# Designing a minibinder against a bacterial reactive intermediate/imine deaminase

The site on this bacterial reactive intermediate/imine deaminase mixes hydrophobic side chains with acidic and basic ones, spread over helices and loops. A binder has to cover the greasy parts while finding partners for the polar groups it buries. Every structure and effect described here is a prediction, and none comes from a binding measurement.

Target sequence: MKKIINSSDAPSAIGTYSQAVLADKFLYISGQIPLEPSSMKLVEGVDNQIRKVFQNISAILKEAEMDFSNIIKLNILLDDLENFSLVNEIMSEIFIEPYPARAAYEVSKLPKNSSIEIETIAFKDSDN

Starting 88-residue binder: GGSSSSKKSEKAKLSKKAAKFRKKWLLEAKKLIKEKGITSDKELYKFIKELADKDPLLFDLVLQYAKKYPDNYKGFLKEIDKEIKKLQ

Modelled complex:
Amino acid sequence: MKKIINSSDAPSAIGTYSQAVLADKFLYISGQIPLEPSSMKLVEGVDNQIRKVFQNISAILKEAEMDFSNIIKLNILLDDLENFSLVNEIMSEIFIEPYPARAAYEVSKLPKNSSIEIETIAFKDSDN
Amino acid sequence: GGSSSSKKSEKAKLSKKAAKFRKKWLLEAKKLIKEKGITSDKELYKFIKELADKDPLLFDLVLQYAKKYPDNYKGFLKEIDKEIKKLQ
């Protein structure tokens, strides 16, 4: 069974996509960029952008009654791969073991000239 | 990073900055749990849900630790204490 997930604490979907789709136990979260949900403006600074993206992901997970421990895959898109070490540092602040599967790669351009976008897949355990 | 690039970095699984951040928030969570008089799993999960409105990244960090000890708030508290000591 497929269910649309939408959190008011994450940037609203303003195009031909859903914020997230829950298919059975798998949650597919659209790529999150570092927009402030209330203003839809990009936060300043790469450190702040990385943290904001994870905050937006957190809000969507919460709406689906999930948390970071439910994340099974992260696809991390960077406009500059030199920022990957900062992503690693921030992830080590906010994730505990076991860590999700992950890919990181450089892209030529991200929406709104974001420094980072993260696409997330989560899985709901039977007992939570 | 490779495990052999530095003996000191291999012993510390987290950077000093990340360890300090995590320790700060675990101490704050422990203080708040004590102040609220939380002594059951039901009360602990209610408290954790309230963190989401205050600091969503703290909520996720604390919940990850709590889920390692489902229905065992005493085990969660012991893990928090163990982690605080380890994050030196």
């Amino acid at each position: 069974m497929k269910k649309i997930i939408n959190s008011s604490d994450a940037p609203s979907a303003i195009g031909t996509y859903s914020q997230a789709v829950l298919a059975d136990k798998f949650l597919y979260i659209s790529g999150q960029i570092p927009l402030e949900p209330s203003s839809m403006k990009l936060v300043e600074g790469v450190d702040n952008q990385i943290r904001k993206v994870f905050q937006n992901i957190s809000a969507i997970l919460k709406e689906a009654e999930m948390d970071f421990s439910n994340i099974i895959k992260l696809n991390i898109l960077l406009d500059d791969l030199e920022n990957f070490s900062l992503v690693n540092e921030i992830m080590s602040e906010i994730f505990i073991e076991p860590y999700p599967a992950r890919a990181a790669y450089e892209v030529s351009k991200l929406p709104k000239n974001s420094s980072i976008e993260i696409e997330t897949i989560a899985f709901k355990d039977s007992d939570n | 990073g490779g495990s052999s690039s530095s003996k000191k970095s291999e012993k510390a699984k987290l950077s000093k900055k990340a360890a300090k951040f995590r320790k700060k928030w675990l101490l704050e969570a422990k203080k708040l749990i004590k102040e609220k008089g939380i002594t059951s799993d039901k009360e602990l999960y209610k408290f954790i849900k309230e963190l989401a409105d205050k600091d969503p990244l703290l909520f996720d960090l604390v919940l990850q630790y709590a889920k390692k000890y489902p229905d065992n708030y005493k085990g969660f508290l012991k893990e928090i204490d163990k982690e605080i000591k380890k994050l030196q």

The binder meets the target through helices 1 and 3. Each mutant is compared with the parent sequence, meaning the best design so far.

## 1. L63A

L63A leaves predicted binding unchanged. Alanine touches target Asp67 as leucine does, and binder Phe59 now joins in, so the larger side chain seems dispensable. The parent keeps Leu63.

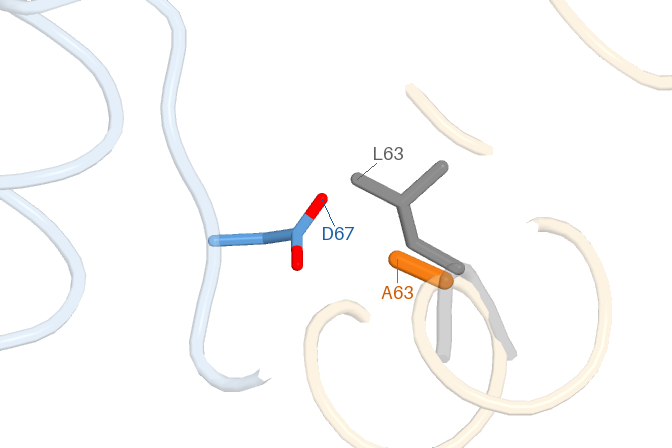
L63A beside target Asp67, with the old side chain gray, the new one orange and target residues blue. These views use one predicted model apiece and draw its polar contacts as dashes; the text counts only contacts that most of the models share.

## 2. L14D+A18V+D53E+Q64L

With L14D+A18V+D53E+Q64L, predicted binding is reduced, and no reliable complex emerges. In the parent, Leu14 and Ala18 rest against target Ser92, Asp53 has no consistent partner, and Gln64 hydrogen-bonds to the backbone of target Ile94 and Ile96. Leucine cannot make those bonds, a plausible cause, although the other mutations may contribute.

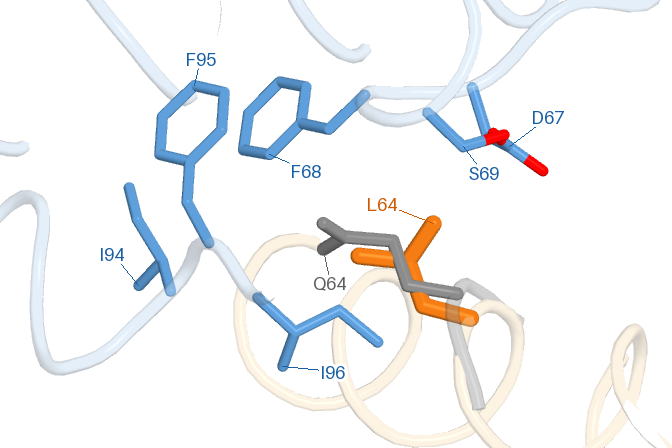
Q64L among target Phe68, Ser69, Ile94 and Ile96.

## 3. F21Y+Q64E

F21Y+Q64E is predicted to be damaging, and the binder cannot be placed with confidence. Parent Phe21 lies against target Glu93. Glutamate at 64 keeps glutamine's shape but cannot donate hydrogen bonds to backbone carbonyls. Suspicion again falls on losing Gln64, without clearing Tyr21.

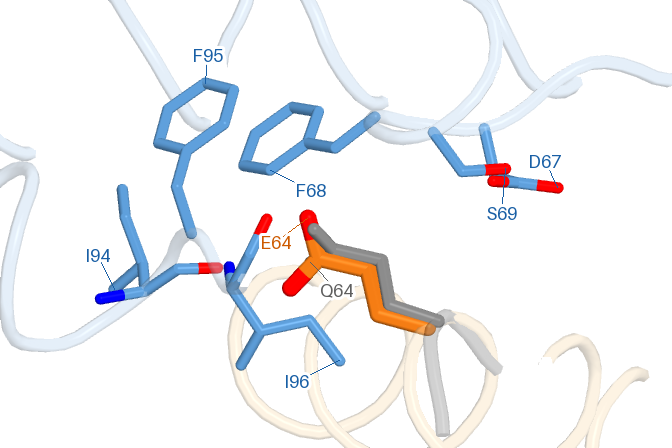
Q64E near target Phe68, Ile94 and Ile96.

## 4. D60F

Predicted affinity falls with D60F, and the binding mode becomes uncertain. Asp60 hydrogen-bonds to target Ser58 and the backbone of target Phe68. A phenyl ring can do neither and may also be too bulky here.

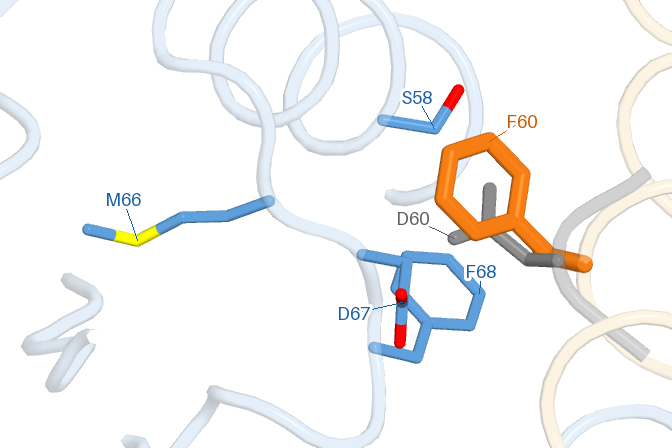
D60F with target Ser58, Asp67 and Phe68.

## 5. K17N+F59Y

K17N+F59Y is predicted to be tolerated but is not retained. Lys17 leans on target Glu89 and sits near the like-charged target Arg51. Asparagine sheds that charge but only grazes Glu89, perhaps an even trade. Neither residue at 59 has a consistent target partner.

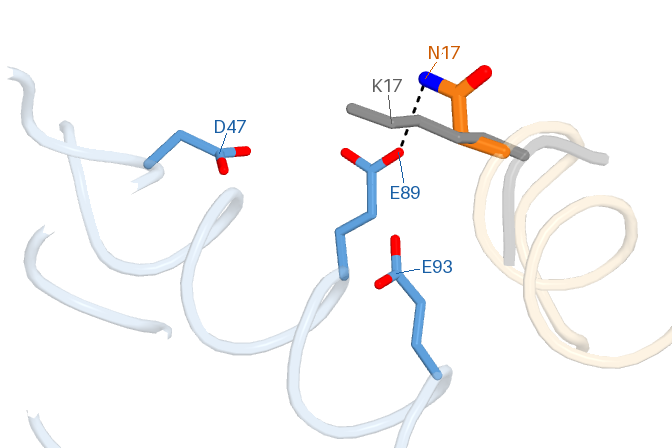
K17N near target Asp47, Glu89 and Glu93.

## 6. D60Q

D60Q is predicted to bind more tightly and becomes the parent. Glutamine preserves the hydrogen bonds to target Ser58 and the Phe68 backbone, and adds packing against target Ser58 and Asp67. The longer polar side chain probably fits better, and it also removes a negative charge beside Asp67. Elsewhere, binder Leu57 reaches target Arg51, Lys17 loosens from target Glu89, and Lys68 loses its bond to the target Glu97 backbone.

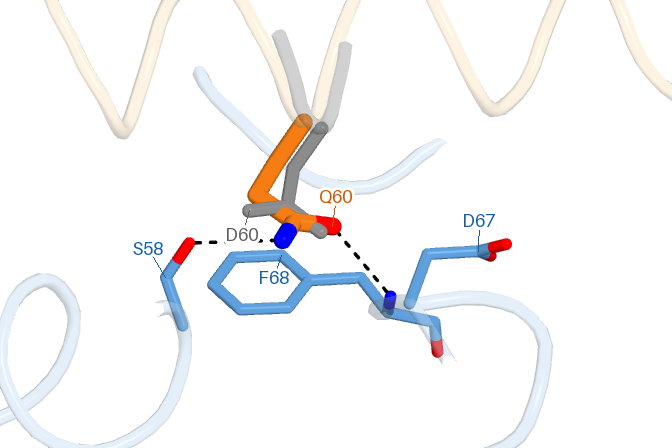
D60Q with target Ser58, Asp67 and Phe68.

## 7. R22K

Predicted affinity holds steady with R22K. Lysine reproduces arginine's hydrogen bonds to the backbone of target Ser92 and Phe95 and adds contact with target Glu93. Either basic donor appears adequate, and Arg22 stays for now.

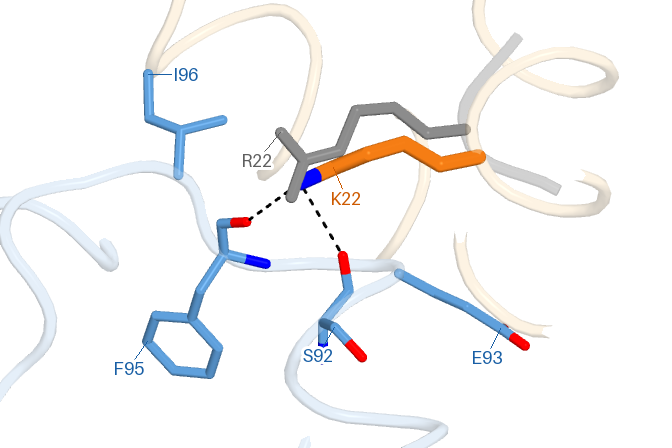
R22K with target Ser92, Glu93 and Phe95.

## 8. S6E+K17R+F21R+K68R

S6E+K17R+F21R+K68R is predicted to be advantageous, and all four mutations carry forward. Arg68 keeps lysine's contact with target Ile96 and restores the bond to the target Glu97 backbone. Arg21 lies against target Glu93 as phenylalanine did, bringing positive charge to an acidic patch, though also close to target Arg51. Glu6 and Arg17 have no consistent partners, while binder Trp25 now meets target Ile94. No single mutation can be credited.

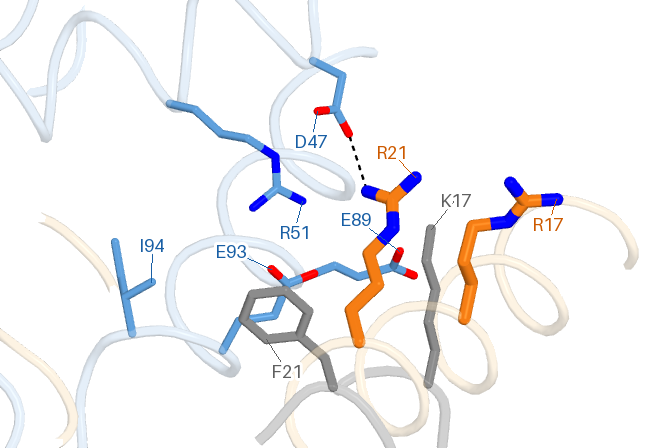
F21R and K17R near target Asp47, Arg51, Glu89 and Glu93.

## 9. K11H

K11H makes no appreciable difference to predicted binding. Neither side chain engages the target consistently, and the parent keeps Lys11.

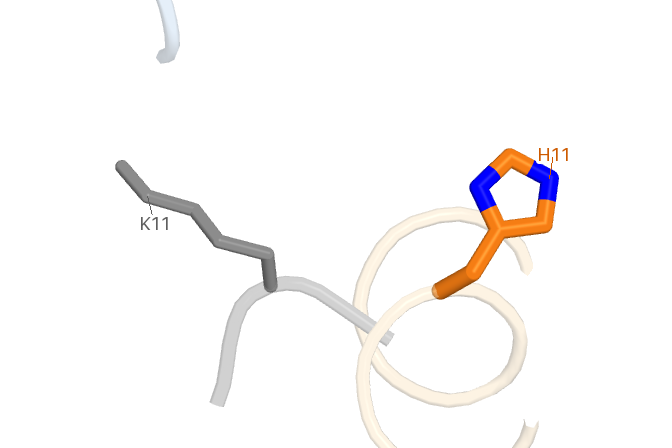
K11H, with the old binder overlaid on the new pose and no target residue near enough to draw.

## 10. W25M

Predicted affinity rises with W25M, which is adopted. Tryptophan touches target Ile94, whereas methionine lies against both Ile94 and Glu93, perhaps because a flexible chain follows this surface better than a rigid ring. The gain comes even though binder Asp53 loses a salt bridge to target Lys62 and ends up near target Asp9.

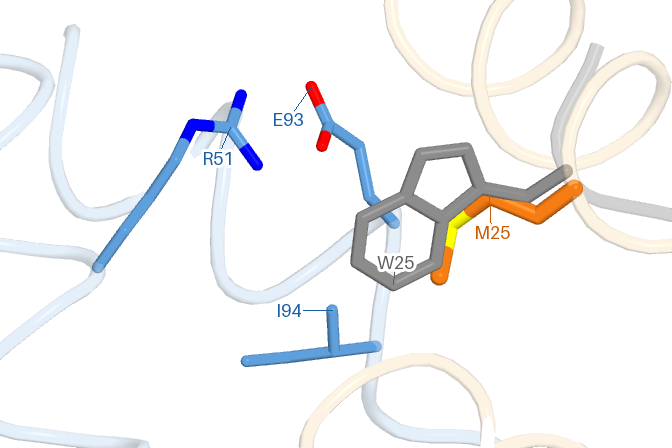
W25M with target Arg51, Glu93 and Ile94.

## 11. L14A+R22K

With L14A+R22K, predicted binding is improved, and both mutations enter the parent. Leu14 by now only brushes target Ser85 and Asn88, and alanine only brushes target Glu89. Lys22 again keeps its backbone bonds and adds contact with target Glu93. R22K alone was neutral in an earlier parent, which hints at L14A or the combination, but the contacts do not settle it.

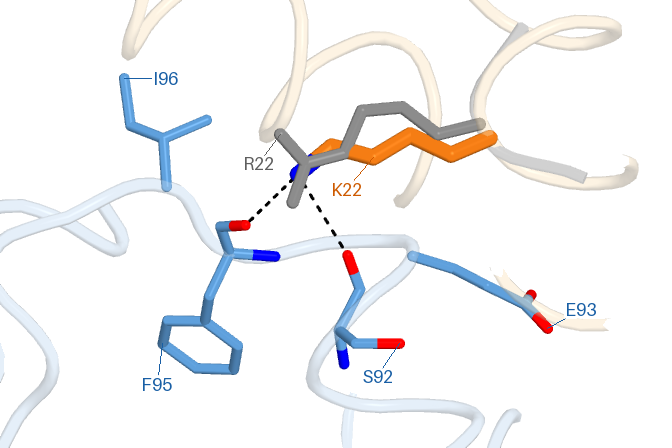
R22K beside target Ser92, Glu93 and Phe95.

## 12. A14H+Q60E

A14H+Q60E leaves predicted binding about level and is not kept. His14, like alanine, barely reaches the target. Glu60 reproduces glutamine's hydrogen bonds and packing despite placing a negative charge near target Asp67. This suggests that reach matters more than neutrality at position 60.

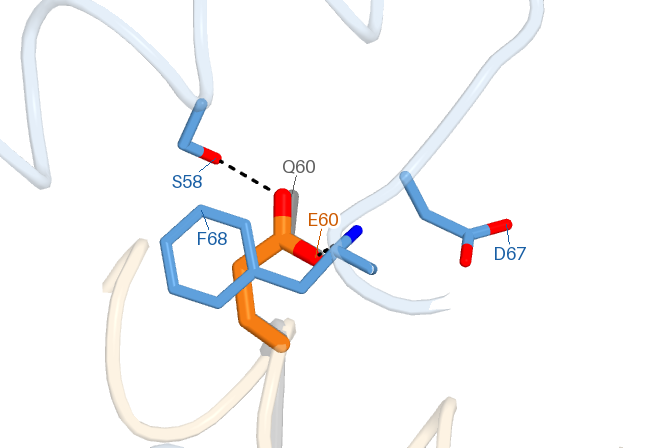
Q60E with target Ser58, Asp67 and Phe68.

## 13. L61A

L61A is predicted to bind more weakly. Alanine still touches target Ile94 but presumably covers less of it than leucine. Binder Arg21 also loses its packing and salt bridge with target Glu93, while Met25 gains contact there, so the effect seems to spread to helix 1.

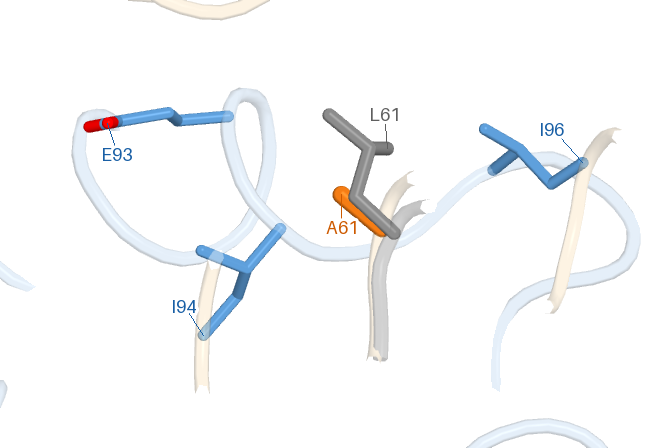
L61A near target Glu93, Ile94 and Ile96.

## 14. A18H+K22L

Predicted affinity falls sharply with A18H+K22L. Where Ala18 touches only target Glu89, histidine adds contacts with target Asn88 and Ser92 and a bond to the Glu89 backbone. Leu22 stays against target Glu93 but forfeits the bonds to the target Ser92 and Phe95 backbone. Losing that donor is a likely cause, though histidine could also crowd the interface.

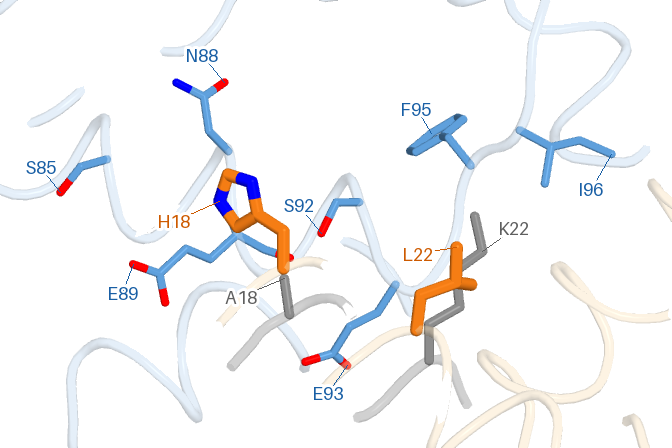
A18H and K22L with target Asn88, Glu89, Ser92, Glu93 and Phe95.

## 15. S5G+L63A

S5G+L63A is predicted to be tolerated, and the parent stands. Position 5 has no regular target contact. Ala63 largely withdraws from target Asp67, and binder Lys67 exchanges its packing there for a hydrogen bond to target Asn70. Once more, Leu63 seems to contribute little.

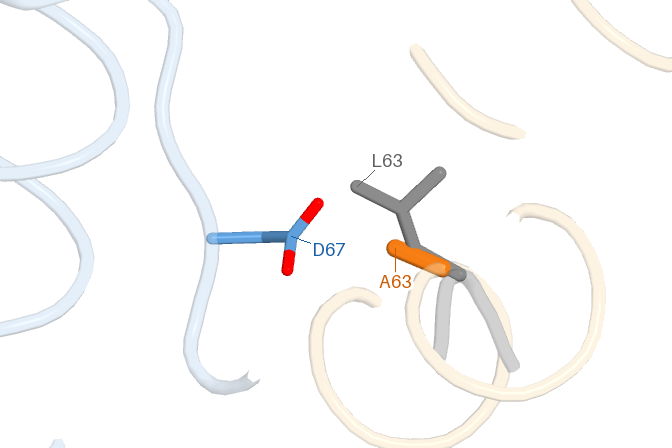
L63A next to target Asp67.

## 16. A14H+P56N+L63R+Y65L

With A14H+P56N+L63R+Y65L, predicted binding is greatly reduced. Yet polar contacts multiply: His14 hydrogen-bonds to target Glu89, Asn56 bonds to target Ser58 and the Gln55 backbone, and Arg63 forms a salt bridge with target Asp67. Leu65 touches target Ile96 as tyrosine does, but binder Leu61 loses target Ile94. That lost packing, or removing proline's constraint on helix 3, may outweigh the new bonds.

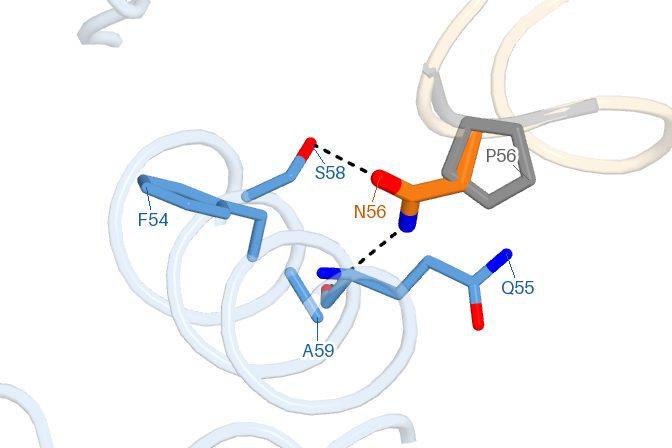
P56N with target Phe54, Gln55 and Ser58.

## 17. L57Q+Y65K

L57Q+Y65K is predicted to be severely damaging. Leu57 nestles among target Arg51, Phe54, Gln55, Phe68 and Ile94. Glutamine gains a hydrogen bond to Arg51 but loses Gln55 and both phenylalanines, suggesting a poor match to this hydrophobic patch. Lys65 still touches target Ile96, yet binder Leu61 again parts from Ile94, so replacing Tyr65 may share the blame.

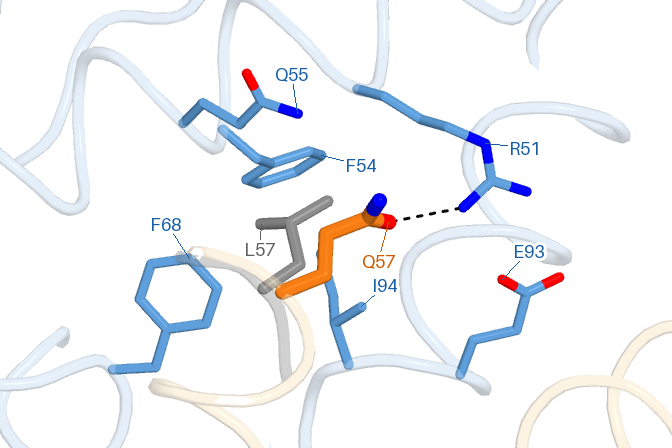
L57Q among target Arg51, Phe54, Gln55, Phe68 and Ile94.

## 18. A18V+D53L+L57K+R68Y

A18V+D53L+L57K+R68Y is predicted to bind far more weakly, with no dependable complex to inspect. Lys57 would put a charge in the hydrophobic patch beside target Arg51, and Tyr68 replaces the arginine that bonds to the target Glu97 backbone. Val18 adds bulk by target Glu89, while Leu53 removes a like charge near target Asp9. Lys57 is a natural suspect, but its effect is not isolated.

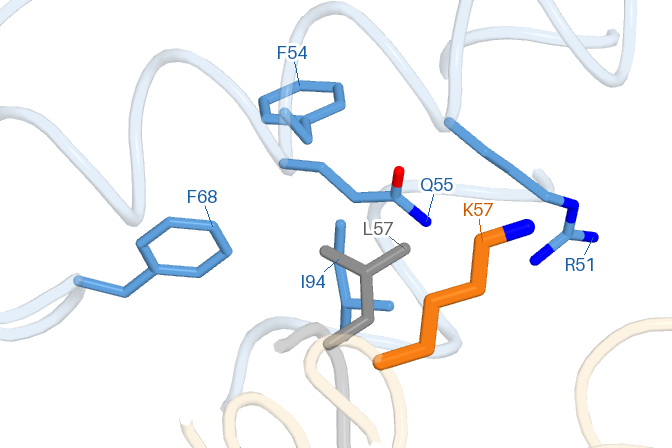
L57K, with the mutant overlaid on the earlier design's pose, among target Arg51, Phe54, Phe68 and Ile94.

## What the target wants from a binder

The best design is mutant 11, carrying S6E+L14A+K17R+F21R+R22K+W25M+D60Q+K68R. It has a confidently modelled interface and is predicted to bind far more tightly than the start.

Final sequence: GGSSSEKKSEKAKASKRAAKRKKKMLLEAKKLIKEKGITSDKELYKFIKELADKDPLLFQLVLQYAKRYPDNYKGFLKEIDKEIKKLQ

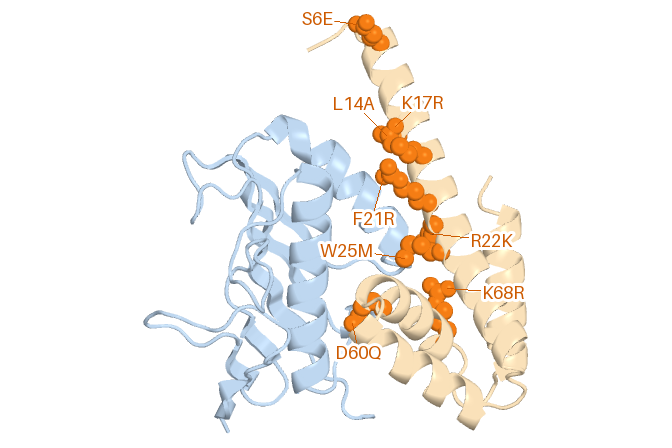
The final complex, with the target pale blue, the binder pale orange and side chains that differ from the start as orange spheres.

The predictions favor a hydrophobic center, with binder Leu57 against target Phe54, Phe68 and Ile94, and Leu61 also covering Ile94. Methionine is preferred to tryptophan at binder position 25. Tyr65, against target Ile96, seems worth keeping, although it never changes alone.

Around that center, they favor polar side chains that reach the target backbone: glutamine or perhaps glutamate at 60, glutamine at 64, lysine or arginine at 22, and probably arginine at 68. In the final model, binder Arg17 and Arg21 form salt bridges with the target's acidic patch around Glu89 and Glu93, and binder Lys67 pairs with target Asp67. Binder positions 5, 11, 59 and 63 accept the conservative or smaller replacements tried with little effect.

The predictions argue against an aromatic ring at 60 or alanine at 61. Less directly, they disfavor polar residues at 57, anything larger than alanine at 18, and losing the donors at 22 and 64. Extra polar contacts do not appear to compensate for disturbed hydrophobic packing.